The target is a carbohydrate binding protein from Saprospira.

Target sequence: MKNLVLLLFCSLSLQLFAQNKENLINNGQFRNSLDGWEILLSNGSPGIKAQILSEEADYKKFGLADNFVGTSFVEIDENSSIRQDVELKSIEPHSLVFAYAPRPNAGDKQLIVKVDGRAVWTTTLGNQDALGRFQYKAIKLMPEEKSAQISFYVVSLSGKKDQGVFIADIFLNEEPLVDLYMIDKH

Starting binder sequence: LADRRLIMGLAGFVFKIYKPEFSTTDNTVKLDAEFTNPEGRVRTFIAEVDLSDEDMAKLKAGL

Every structure and every change in binding described here comes from computation, not from measurement.

What happens when I7K puts a lysine in the binder's first strand? The predicted stability of the complex stays about the same. Like isoleucine, the lysine lies against target Y181 and I183 and makes a backbone hydrogen bond with Y181, although it loses contact with target F17. Its long hydrocarbon stem probably stands in for much of the isoleucine. The starting binder remains the parent sequence, on which the next candidate is built.

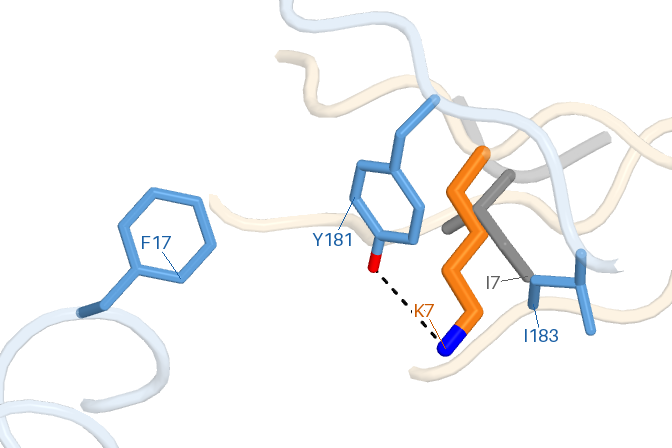
I7K beside target F17, Y181 and I183, with the old side chain in gray, the new one in orange and target residues in blue. Here and below, any dashes link polar atoms that lie close in one sampled model; the text follows the consensus of the predictions, so the two can differ.

How does the binder fare with M8F in its first strand and F13L in its second? This candidate is predicted to destabilize the complex and is set aside. In the parent sequence, M8 rests on target L180, and F13 sits among target V97, Y136 and F171. Leucine may fill that largely aromatic patch less well than a ring does, but the candidate cannot be placed reliably on the target, and either replacement could be responsible.

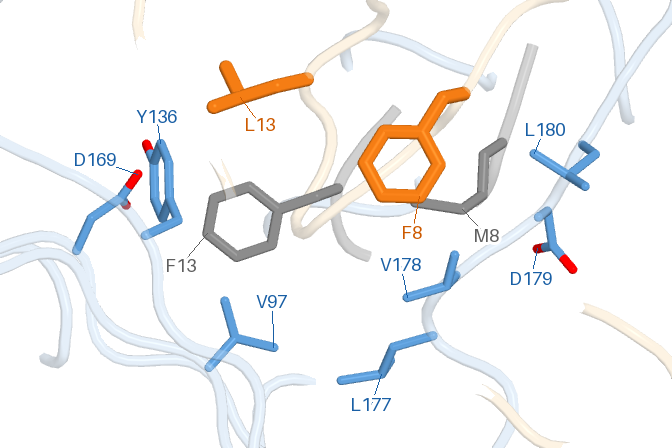
M8F and F13L, with target residues including V97, Y136 and L180.

What follows from L6A in the first strand and E39I in a loop? Predicted stability hardly moves, so the parent sequence stays. Alanine gives up most of the leucine's contact with target L180 and M182. Isoleucine still touches target F171, but loses the glutamate's contact with target Q29 and its salt bridge to R31. A new salt bridge between binder D3 and target K185 may offset some of these losses.

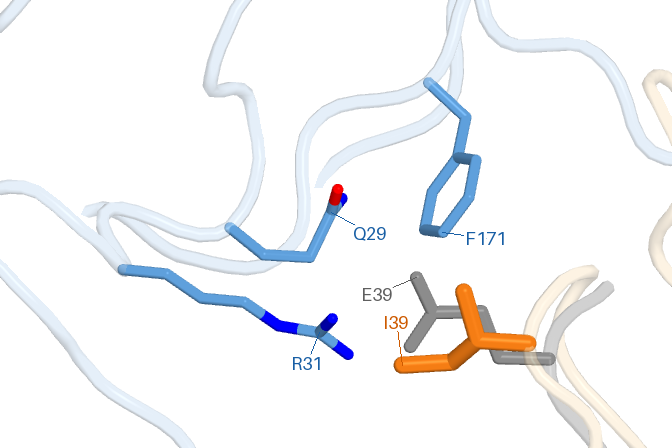
E39I near target Q29, R31 and F171.

What do G9K in the first strand and T44D in the fourth do together? They are predicted to stabilize the complex, and both enter the parent sequence. Glycine only grazes the target from P176 to D179, whereas K9 forms a backbone hydrogen bond with target D179 and lies along D179 and Y181. Lysine is less flexible in its backbone than glycine, which may help extend the pairing between binder and target strands. Neither T44 nor D44 makes a lasting target contact here, so G9K is the likelier contributor, though it is not tested alone.

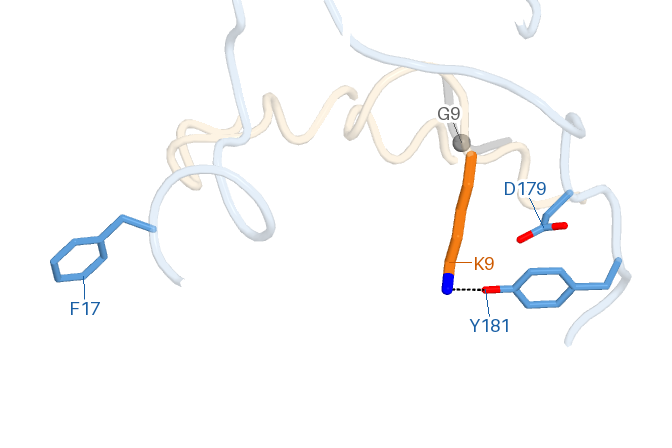
G9K with target F17, D179 and Y181.

And if the fourth strand takes R43E and A47L? The pair is predicted to destabilize the complex and is dropped. Binder R43 leans on target F68 in the parent sequence, while A47 just brushes target Y136. Reversing a charge or crowding the strand could each do harm, but without a dependable model of the bound candidate, the cause stays open.

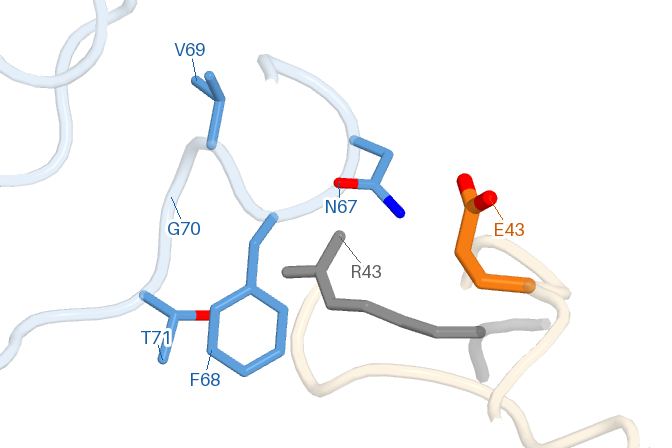
R43E laid onto the parent sequence's pose, beside target residues N67 to T71.

How does the complex respond to L10P in the first strand and D50I in the fourth? These replacements are predicted to destabilize it greatly, and neither is kept. Binder L10 normally touches target S95 and E175, while D50 forms a salt bridge with target K137, pairs its backbone with A138 and contacts I139. The candidate has no trustworthy bound structure. Both changes are plausible culprits, since proline often disrupts a strand and isoleucine cannot make a salt bridge.

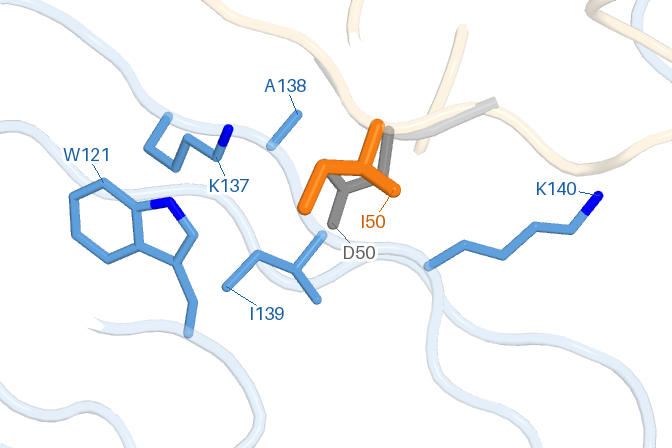
D50I with target W121 and K137 to K140.

What does F45T do by itself in the fourth strand? It is predicted to stabilize the complex by a large margin and joins the parent sequence. Phenylalanine lies against target F68, F134 and Y136. Threonine keeps the contacts with F68 and Y136 and makes a hydrogen bond to the backbone of F134. Nearby, binder R43 gains hydrogen bonds to target T71 and the F68 backbone, and the backbone of binder D44 gains one to target N67. A small side chain with a hydroxyl seems to let this stretch settle against the target's loops.

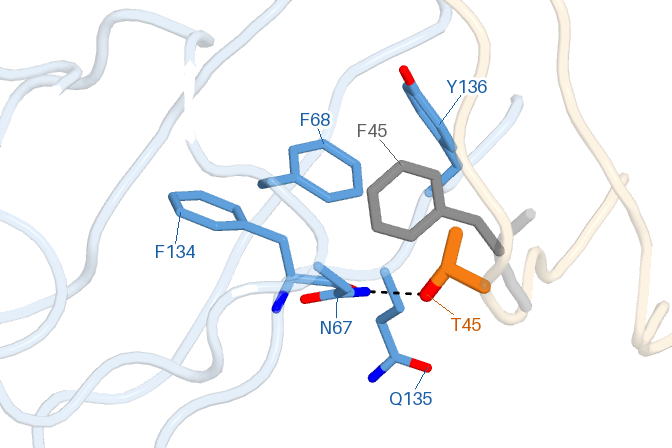
F45T among target N67, F68, F134, Q135 and Y136.

What is the effect of E39H alone? This loop replacement is predicted to destabilize the complex severely and is left behind. Histidine still contacts target Q29 and F171 and adds a hydrogen bond to Q29, but the salt bridge to target R31 disappears. Farther off, binder D3 and L10 lose their packing with target K185 and E175, respectively. The missing salt bridge is not a full explanation, because the earlier candidate carrying E39I also loses it, with little net effect.

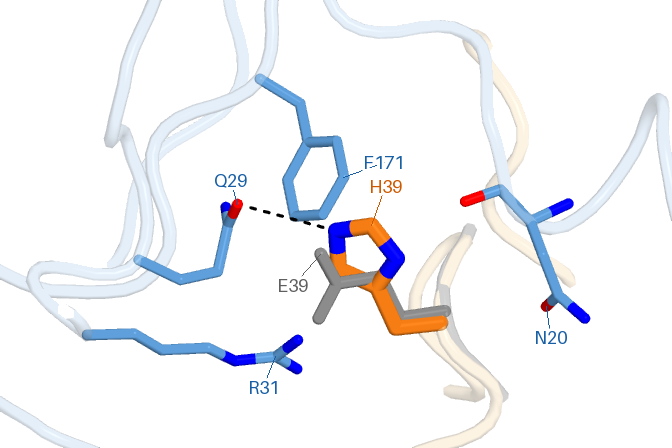
E39H near target N20, Q29, R31 and F171.

Does removing a methyl group through T45S matter? The complex is predicted to be about as stable as before, and threonine stays. Serine keeps the hydrogen bond to the target F134 backbone but no longer packs against target F68 and Y136. Binder R43 also loses its bonds to the target backbone, while binder R41 gains one. Since serine and threonine fare alike, their advantage over phenylalanine probably lies in their small size and shared hydroxyl.

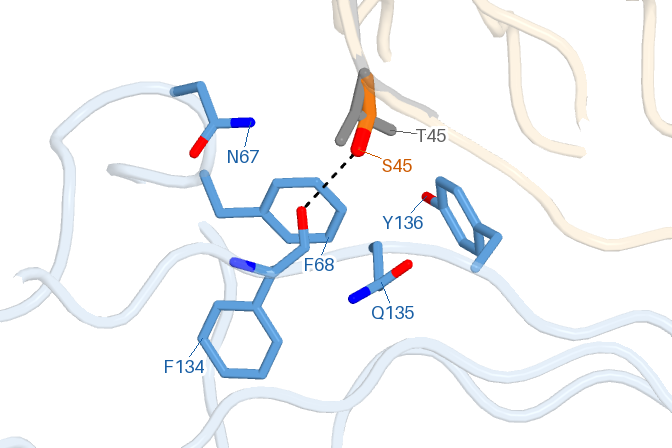
T45S with target residues including F68, F134 and Y136.

What about T45D and E48F, both in the fourth strand? Together they are predicted to destabilize the complex, so the parent sequence is unchanged. Aspartate trades threonine's contacts for a hydrogen bond to target N67 and a salt bridge to target R133, and binder R43 and D44 lose hydrogen bonds to the neighboring target loop. F48 preserves backbone pairing with target Y136 and A138 but loses the glutamate's packing and salt bridge with K137. The new contacts apparently fail to cover these losses, though the two replacements cannot be judged separately.

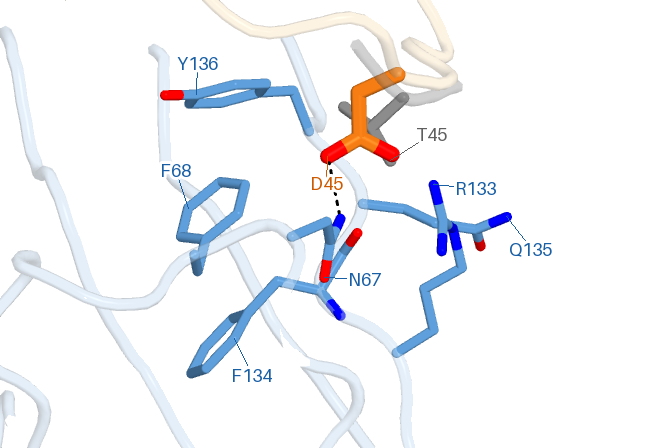
T45D with target residues including N67, R133 and F134.

How does a candidate with R5L in the first strand and L51W in a loop compare? It is predicted to destabilize the complex substantially and is not carried forward. L5 keeps the backbone bond to target I183, packs against it and removes a positive charge from beside target K185. Binder L51 only skims target V178, and W51 finds no steady partner. Binder D3, M8 and K9 each lose a packing contact, suggesting a less snug first strand, even as binder D55 gains a salt bridge to target K140.

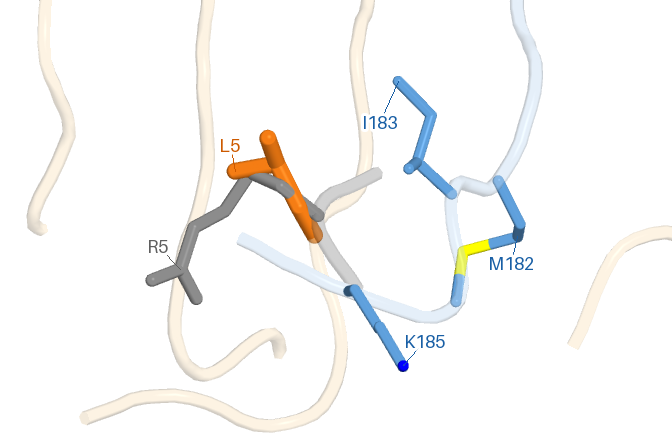
R5L beside target M182, I183 and K185.

What if the first strand carries R5Y and L10H? No clear change in stability is predicted, and neither replacement is adopted. Tyrosine retains the backbone bond to target I183 and lies against I183 and K185, without arginine's like charge. Histidine keeps the leucine's contact with target E175 and adds V178. Neither candidate that removes R5 comes out ahead, which suggests that repulsion from target K185 is a minor burden, although both carry a second replacement.

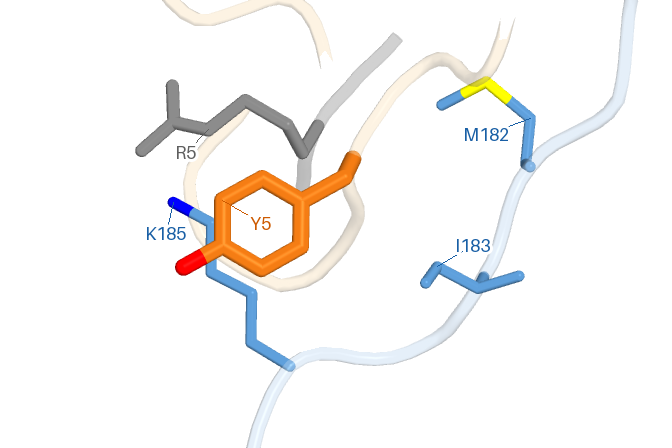
R5Y beside target M182, I183 and K185.

What comes of pairing L10N with G12M in the adjoining loop? The candidate is predicted to destabilize the complex sharply and is discarded. Asparagine loses the contact with target E175. Where glycine scarcely reaches target E22, methionine packs against target F171 and L177 and makes a backbone bond to L177. The binder also shifts, losing the salt bridge from R4 to target D184 and the packing of F13 on target Y136 and E39 on target F171. The local gain seems to come at the expense of the wider fit.

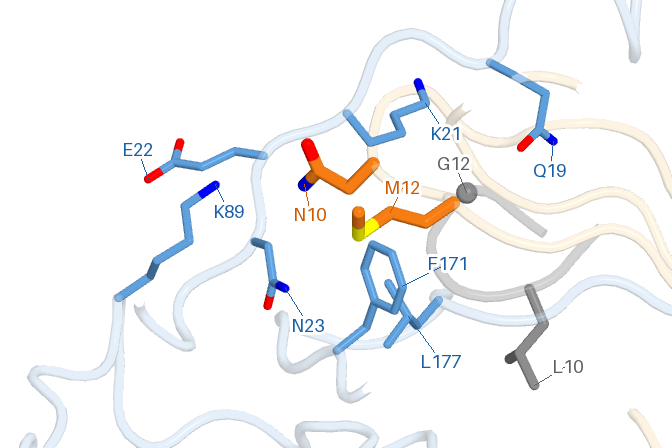
G12M and L10N, with the old binder laid onto the new pose and target residues including E22, F171 and L177.

How does D44P play out in the fourth strand? It is predicted to destabilize the complex, so aspartate remains. Both residues bond to target N67 through their backbone. Binder R43 loses a hydrogen bond to the target F68 backbone, while binder R41 gains one to target G70 and binder N37 gains packing on target D169. This mixed exchange does not clearly explain the result; proline's rigid ring may suit the strand poorly.

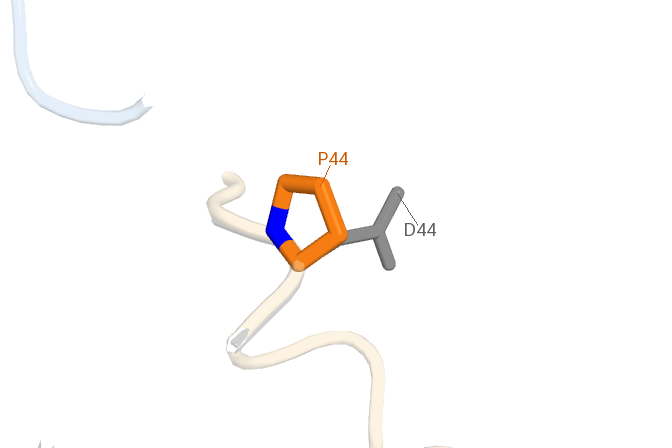
D44P, with no target residue close enough to be drawn.

Do A11G in a loop and R43H in the fourth strand make a difference? Together they are predicted to leave stability essentially unchanged, and the parent sequence stands. Alanine makes only glancing contacts, whereas the glycine backbone bonds to target N173 and E175. Histidine keeps arginine's packing on target F68 and its hydrogen bond to T71, and bonds to the backbone of target N67 in place of F68 and V69. It appears able to do much of the same job.

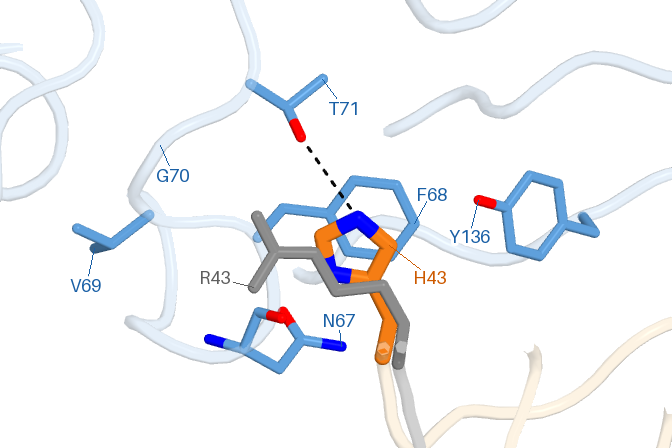
R43H with target N67 to T71 and Y136.

What happens with A11L in that same loop and D55I in the binder's helix? The two are predicted to destabilize the complex strongly and are not retained. Leucine packs against target S95, N173 and P176, while isoleucine keeps the contact with target V178 and removes a negative charge near target E175. Although both look favorable locally, binder L10 and N37 lose packing on target E175 and F171, and binder R43 loses a bond to target F68. Extra bulk in the loop may disturb the fit, but D55I could also contribute.

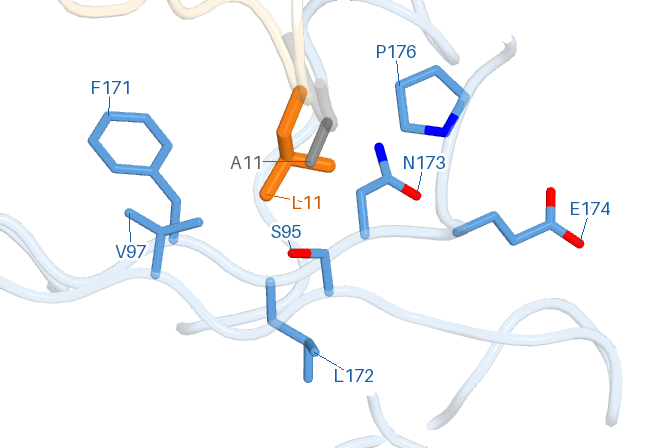
A11L with target residues including S95, N173 and P176.

How do F35I in the third strand and G62L in the helix affect the complex? They are predicted to stabilize it, and both pass into the parent sequence. Isoleucine maintains phenylalanine's contact with target Y136. Glycine hardly reaches target M182, but leucine covers target L180, Y181 and M182, a hydrophobic stretch that suits it. The backbone of binder A11 also gains bonds to target N173 and E175, while binder R43 and T45 lose some contacts around target F68. The added packing by L62 is a plausible source of the gain, though no candidate isolates it.

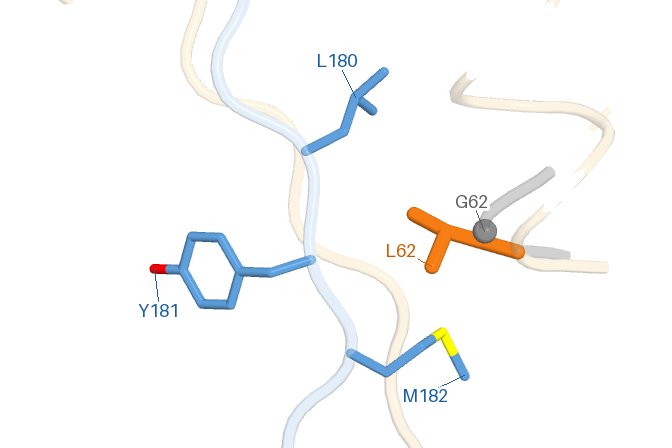
G62L beside target L180, Y181 and M182.

This last candidate is the best overall. It carries G9K, F35I, T44D, F45T and G62L, which together are predicted to stabilize the complex greatly relative to the starting binder, and its interface is modelled with confidence.

Final binder sequence: LADRRLIMKLAGFVFKIYKPEFSTTDNTVKLDAEITNPEGRVRDTIAEVDLSDEDMAKLKALL

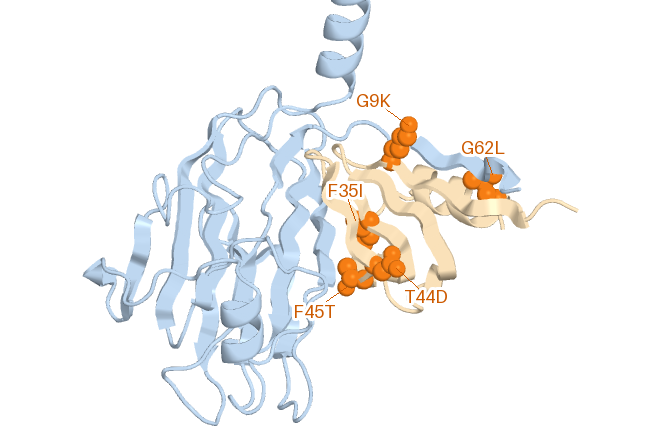
The whole final complex, with the target in pale blue, the binder in pale orange and side chains that differ from the start as orange spheres.

The predictions favor a binder that pairs two of its strands with the target's backbone: positions 3, 5, 7 and 9 along target D179 to K185, and positions 46, 48 and 50 along target Y136 to A138. The clearest side-chain preference is for a small hydroxyl-bearing residue, threonine or serine, at binder position 45. With less certainty, because the replacements come in pairs, they favor lysine over glycine at 9, leucine over glycine at 62, an aromatic ring at 13 against target V97, Y136 and F171, and aspartate at 50 facing target K137. Binder position 43 accommodates arginine or histidine, each able to pack and form hydrogen bonds, while at 39 glutamate fares far better than histidine.

The predictions argue against phenylalanine at binder position 45 and proline at 44. Paired replacements also cast suspicion on proline at 10, negative charge at 43 or 45, and added bulk at loop positions 11, 12 and 51. Several candidates gain a contact yet lose predicted stability, so the favored replacements are those that add local interactions while keeping the wider fit largely intact.